Q: The target is a DUF222 domain-containing protein, possibly just one domain of it: MNHYAIRVRDHWTQHAPERMAALEDPERFFSDLGAQIAAEVSDLAGRLEENPALSVEMRRSSGQTYLKDASRRMTARKIAEEVMMNQHLAWAGDPSLPLDQAREEWEQTRASDENLIAWAERAQDSPYPMHSTVELEDKATEWALPTEFLLGLLEAEIPREYLEANREVLAEAATIRFLREVH
The starting design is a 67-residue minibinder: MEYTSAEKLARIVFDIIASSADDGASARNTIRLLWAVVAYFDSRGMISKDAKEELEEEIRELAERSR

A model of the two together, with the target as the first chain:
Amino acid sequence: MNHYAIRVRDHWTQHAPERMAALEDPERFFSDLGAQIAAEVSDLAGRLEENPALSVEMRRSSGQTYLKDASRRMTARKIAEEVMMNQHLAWAGDPSLPLDQAREEWEQTRASDENLIAWAERAQDSPYPMHSTVELEDKATEWALPTEFLLGLLEAEIPREYLEANREVLAEAATIRFLREVH
Amino acid sequence: MEYTSAEKLARIVFDIIASSADDGASARNTIRLLWAVVAYFDSRGMISKDAKEELEEEIRELAERSR
């Protein structure tokens, strides 16, 4: 379990014990979330480091701020870490809200499963292979679905019927995504 | 008209992240990250109220297009 996982778990333990109690396997959940955060930090830091104008502004800003530890010498990685942890530790809603009510609010604003159907149909209509193994694994992580499930969806004659036949897999994935996002 | 160095930094970070939005769940994660970016720079006193409001409106517009 990496330090991102530990920080998020400790945050949930202190501020969201009801959400903590809803987890089927907390150790696995936070271990997976910590690995996801580490990958997100590395990806964001890489994107920021590629921008030369940002490097100039980061150097100028680090010389101007009063705060010692967070602002002394900003790097792309430090910005990425602080932003990603802010996202994962910030409460998108009221933390006292009962979990069922928070789930209902999340359901009203989440990406629709229609987006998976559209994604599969676009890939099936493409004359090129649209996805590398890495891209499929990233998509699977994003939707909290098995990679082989996405492969089956891409190969289905009718993607909509494939999803309808597998509603339970989609429901479990939605629950995982909700628990990752509500915190 | 002239943004501070800190506001330019915030805008550049915002634009880099916003450019990676694509479909459904990716767009939602991008939108959540953009709110985190604005909150981070605001909490450090690095963006003005006007700059913050501009960024927030851009997030809302992106969210509407991504629904």
How does it sit?

A: Its first helix lays L9, I12, V13 and I16 along a nonpolar stretch around the target's L48 and L54. Its second helix covers the target's V83 and neighbors, and extends arginines toward the target's E181. Every structure and outcome here is a model's prediction, with nothing measured in a lab.

Q: The first trial is R32E. Binder R32 touches target Q87 and forms a salt bridge and hydrogen bond with E181. Is the predicted effect beneficial, detrimental or neutral?

A: Detrimental. The glutamate only grazes Q87 and loses E181, probably because an acid cannot pair with another acid.

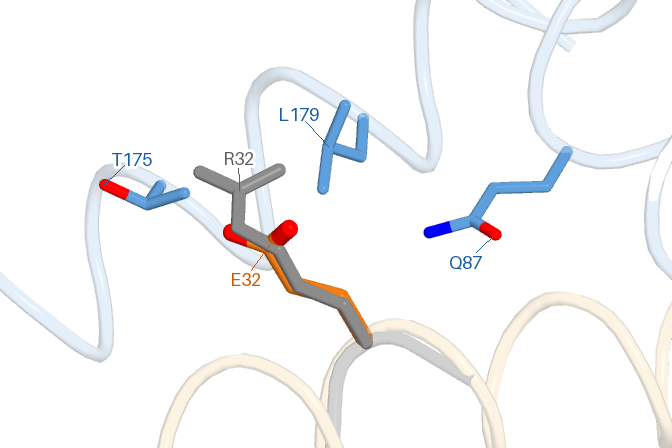
R32E near target Q87, T175 and L179, with the old side chain gray, the new one orange and target residues blue. These views use one predicted model apiece and draw its polar contacts as dashes; the text counts only contacts that most of the models share.

Q: Binder R28 hydrogen-bonds to the backbone of target T109, touches R110 and pairs with E181, while R67 has no lasting contact. Does R28E/R67H leave predicted affinity intact?

A: No, it drops, and the binder cannot be placed reliably. Reversing the charge at 28 is the likelier cause, though it isn't tested alone.

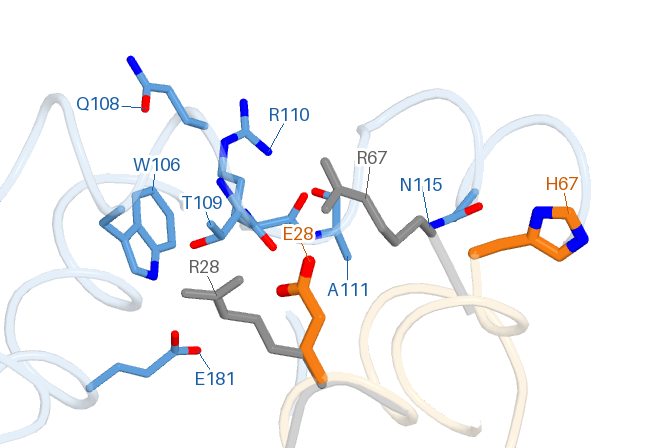
R28E/R67H overlaid on the earlier pose, with target T109, R110 and E181.

Q: Binder I16 nestles against target L48, N51 and L54, and L33 against V83 and M84. Is I16Y/L33I predicted to bind more strongly?

A: No, far more weakly, with no dependable placement. Tyrosine's bulk or isoleucine's branching could each spoil a close fit.

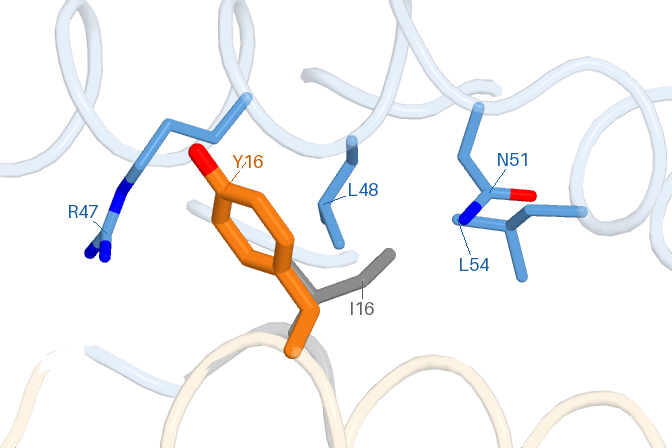
I16Y overlaid on the earlier pose, with target L48, N51 and L54.

Q: Assume A6W/K8R is introduced. Binder A6 makes no regular contact, and K8 rests against target E57. Is binding predicted to drop?

A: No, it stays about level, so the parent sequence stands. W6 reaches target S61 and M74, and R8 forms a salt bridge with E57. But R8 also nears the target's positive R60, and binder Y40 loses M74, so gains and costs may cancel.

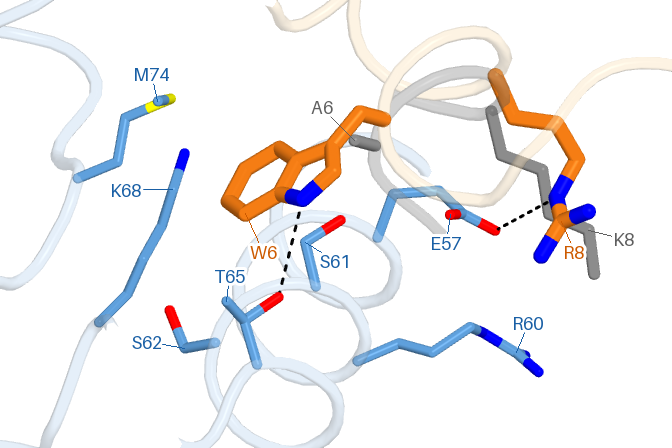
A6W/K8R with target E57, R60, S61 and M74.

Q: I16W/G24L changes the isoleucine beside target L48 and L54, plus a glycine with no stable contact. Which way does the prediction go?

A: It is strongly detrimental, and the pose becomes uncertain. A second failure involving a ring at 16 suggests limited room, though G24L could contribute.

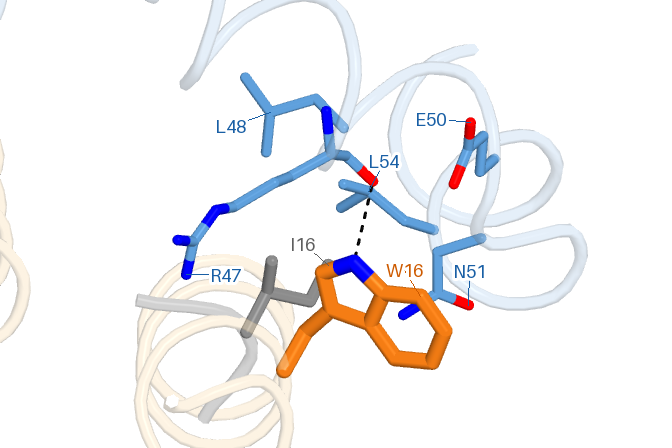
I16W with target R47, L48, N51 and L54.

Q: Binder I17 touches target L44. Does modelled affinity survive I17F?

A: No, it falls sharply, and no convincing pose emerges. Phenylalanine is also nonpolar, so its size or shape is the likely problem.

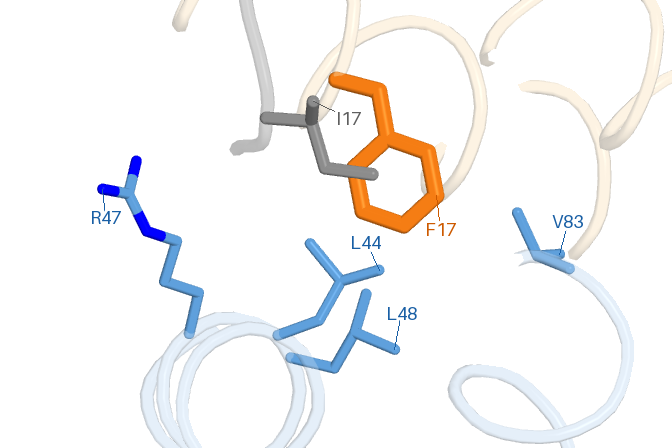
I17F with target L44, R47, L48 and V83.

Q: R28Y/L33A replaces the arginine reaching target T109 and E181 and the leucine against V83 and M84. Is it a stronger binder in the model?

A: No, a much weaker one, with its position unresolved. Tyrosine lacks the charge and alanine supplies less nonpolar surface; either loss could matter.

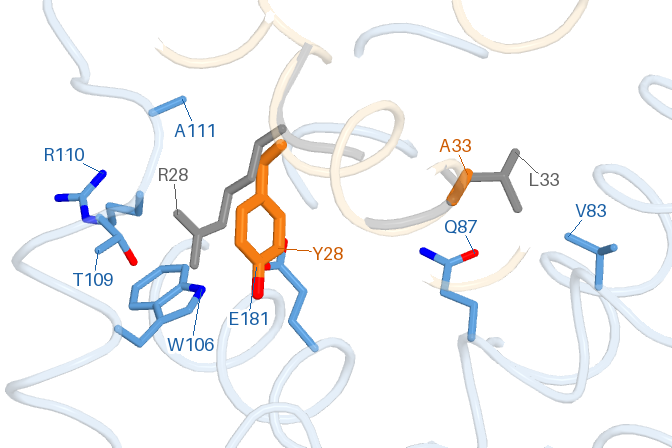
R28Y/L33A overlaid on the earlier pose, with target V83, T109 and E181.

Q: Binder G24 has no consistent contact. With G24A, is binding expected to drop?

A: No, it holds about level, and the replacement isn't kept. The alanine also stays clear of the target, which probably explains the tolerance.

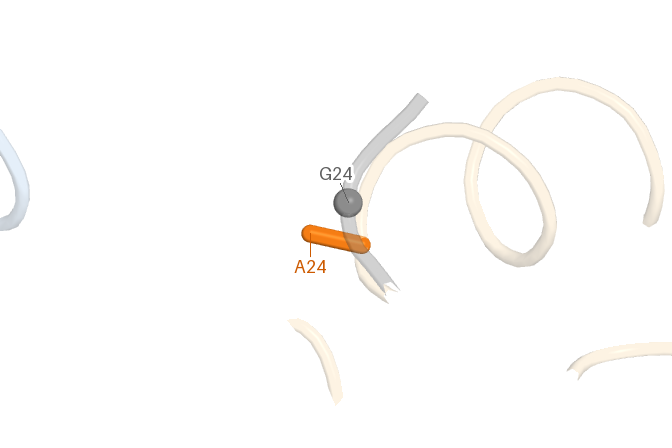
G24A, with no target residue close enough to draw.

Q: R32M replaces the arginine that meets target Q87 and E181. How is it predicted to fare?

A: It is very detrimental, leaving no trustworthy pose. Methionine, like glutamate, cannot reproduce arginine's polar bonds, but the contacts don't explain why it fares worse.

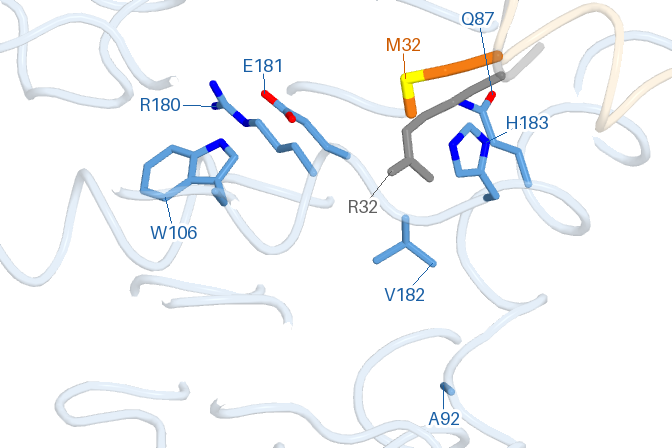
R32M with target Q87, W106 and E181.

Q: Binder S26 has no persistent contact, while R28 holds target T109 and E181. Is computed affinity preserved with S26D/R28K?

A: No, it drops steeply, and the placement is doubtful. Lysine keeps the charge, so arginine's reach and hydrogen bonding may matter, unless the new aspartate is responsible.

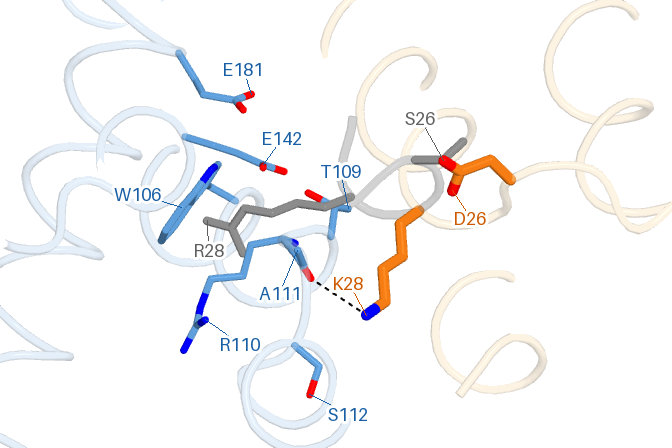
S26D/R28K with target T109, R110, E142 and E181.

Q: Binder I12 lies against target A53, L54 and E57, and S20 hydrogen-bonds to R47. Does I12E/S20M strengthen predicted binding?

A: No, it weakens it, and the model cannot settle on a pose. Glutamate would put an acid beside E57, and methionine gives up serine's hydroxyl; both are plausible costs.

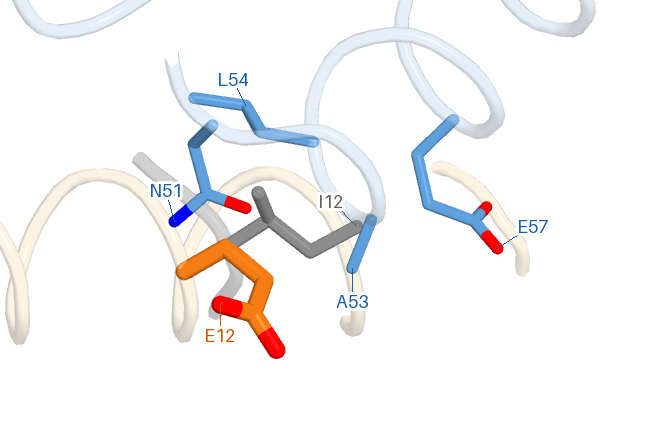
I12E with target N51, A53, L54 and E57.

Q: Take K8R/V37A, where binder K8 touches target E57 and V37 touches V83. Does predicted binding fall?

A: No, it rises, and this becomes the parent sequence. R8 forms a salt bridge with E57, and A37 still meets V83. Binder V13 gains target I79, and the backbone of binder A36 hydrogen-bonds to N86. The binder's I17, R32 and Y40 lose their contact with L44, salt bridge with E181 and contact with M74, respectively. Alanine may let the helices settle differently, but neither replacement is tested alone.

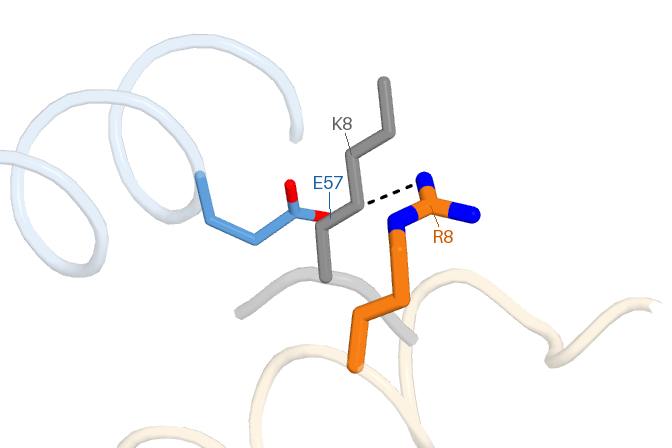
K8R with target E57.

Q: Binder I31 has no regular contact, and W35 only brushes target Q108. Is I31L/W35A predicted to help, hurt or do neither?

A: Neither, so the parent sequence stays. The new residues don't engage the target, and binder I16 loses a contact with R47. Both replaced positions appear peripheral.

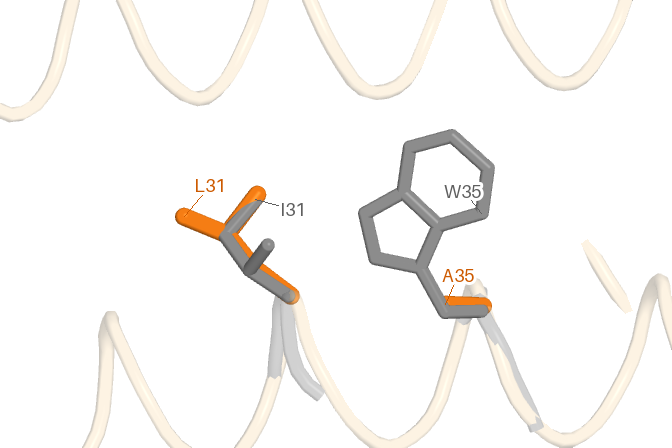
I31L/W35A, with no target residue close enough to draw.

Q: Binder L9 sits against target L54, E57 and M58. Does L9I leave predicted affinity intact?

A: It actually increases it, and L9I joins the parent sequence. Isoleucine touches the same residues, while binder S5 loses its hydrogen bond to E57 and I16 its contact with R47. The shape may fit better, but the contacts don't explain the gain.

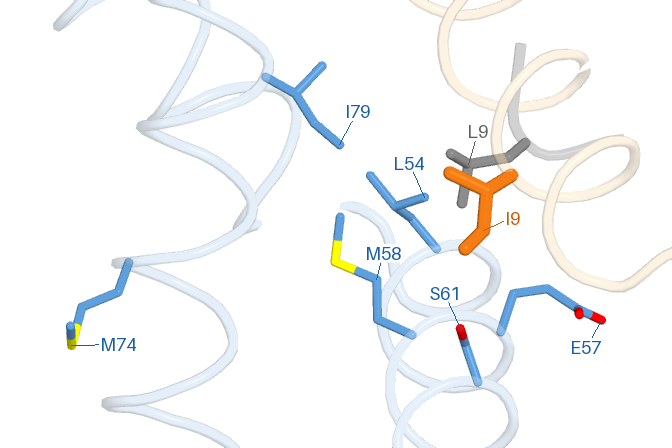
L9I with target L54, E57 and M58.

Q: Binder Y40 leans on target E82 and V83, and R44 now forms a salt bridge with E82. Is Y40M/R44L expected to bind more tightly?

A: No, more weakly. M40 touches E82 and N86 but not V83, leucine makes no lasting contact, and binder A36 loses its hydrogen bond to N86. Losing the ring, the charge or both probably loosens this end.

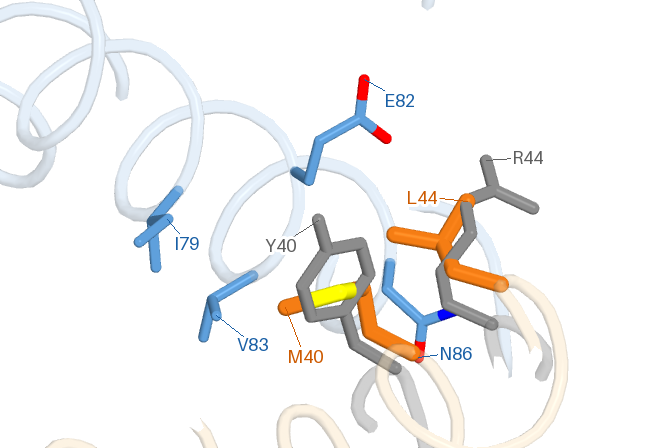
Y40M/R44L with target E82, V83 and N86.

Q: Suppose I9D/I12S replaces the isoleucines covering target A53, L54, E57 and M58. Is a drop in binding predicted?

A: Yes, a large one. The binder shifts, D9 only skims target A53, L54 and V56, S12 grazes N51, and binder R8 loses E57. Small polar side chains probably cannot cover this nonpolar patch.

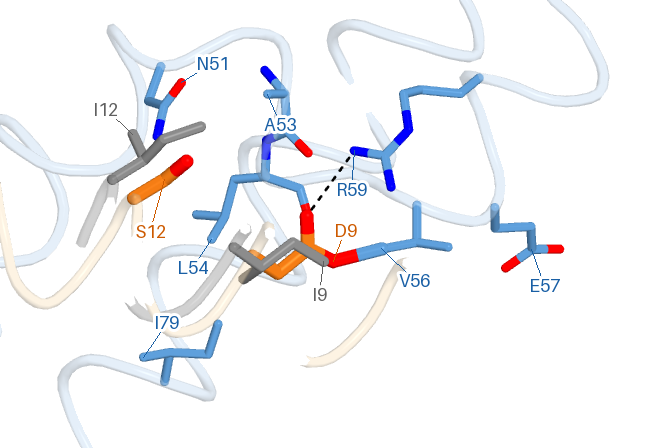
I9D/I12S with target N51, A53, L54 and E57.

Q: Binder A25 has no stable contact, and L33 touches target V83, M84 and Q87. What is the predicted verdict on A25I/L33Y?

A: Detrimental. I25 stays clear of the target, while Y33 hydrogen-bonds to target E40 and keeps M84 and Q87, but loses V83. Binder I17 regains L44, yet I12 loses E57 and Y40 loses V83. The added contacts may not make up for the disturbed packing.

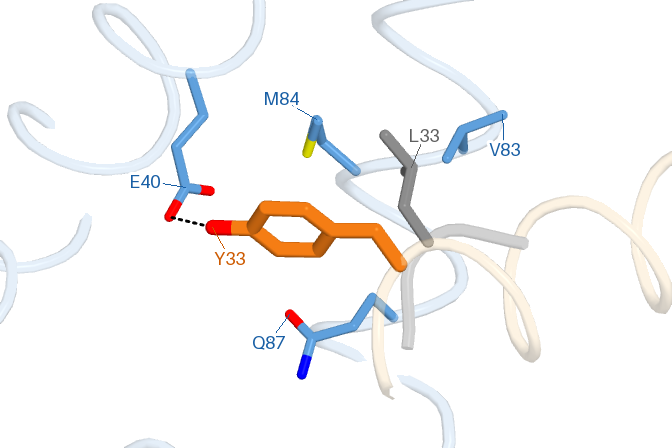
L33Y with target E40, V83, M84 and Q87.

Q: Binder I16 now touches target L48 and N51, and R32 only brushes Q87. Does predicted affinity hold with I16F/R32E?

A: No, it falls sharply, with no reliable pose. A ring at 16 again looks suspect, but R32E was harmful alone in the starting design.

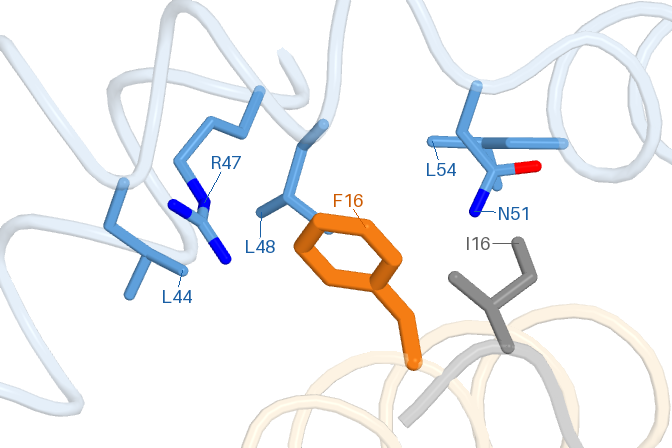
I16F with target L44, L48, N51 and L54.

Q: Which design comes out best?

A: The one carrying K8R/L9I/V37A, predicted with a confident interface to bind far better than the start: MEYTSAERIARIVFDIIASSADDGASARNTIRLLWAAVAYFDSRGMISKDAKEELEEEIRELAERSR

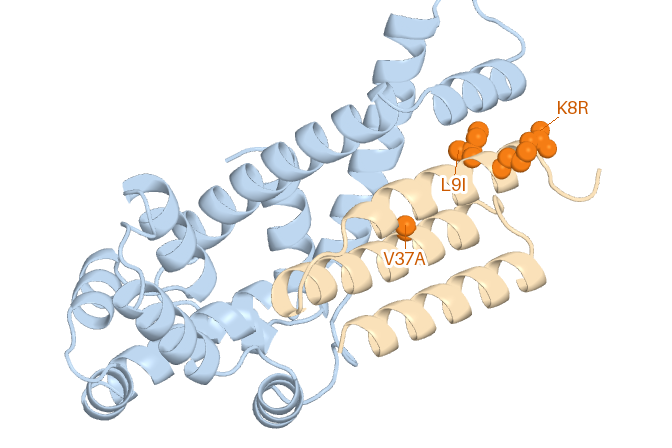
The final complex, with the target pale blue, the binder pale orange and changed side chains as orange spheres.

Q: What does this target want from a binder?

A: The predictions favor aliphatic side chains at binder positions 9, 12, 13 and 16 over the target's L48 and L54 patch, with isoleucine preferred to leucine at 9. Around target V83, they favor leucine at 33, alanines at 36 and 37, and tyrosine at 40. The favored design adds arginines at 8 and 44, pairing with target E57 and E82, and at 28, bonding to the backbone of T109. Arginine is also the safest choice at 32, although its salt bridge proves dispensable.

The predictions argue against aromatic rings at 16 or 17, acidic or small polar residues at 9 and 12, and replacing R28 or L33. Only for positions 17 and 32 do the penalties come from single replacements, so the other warnings are less certain.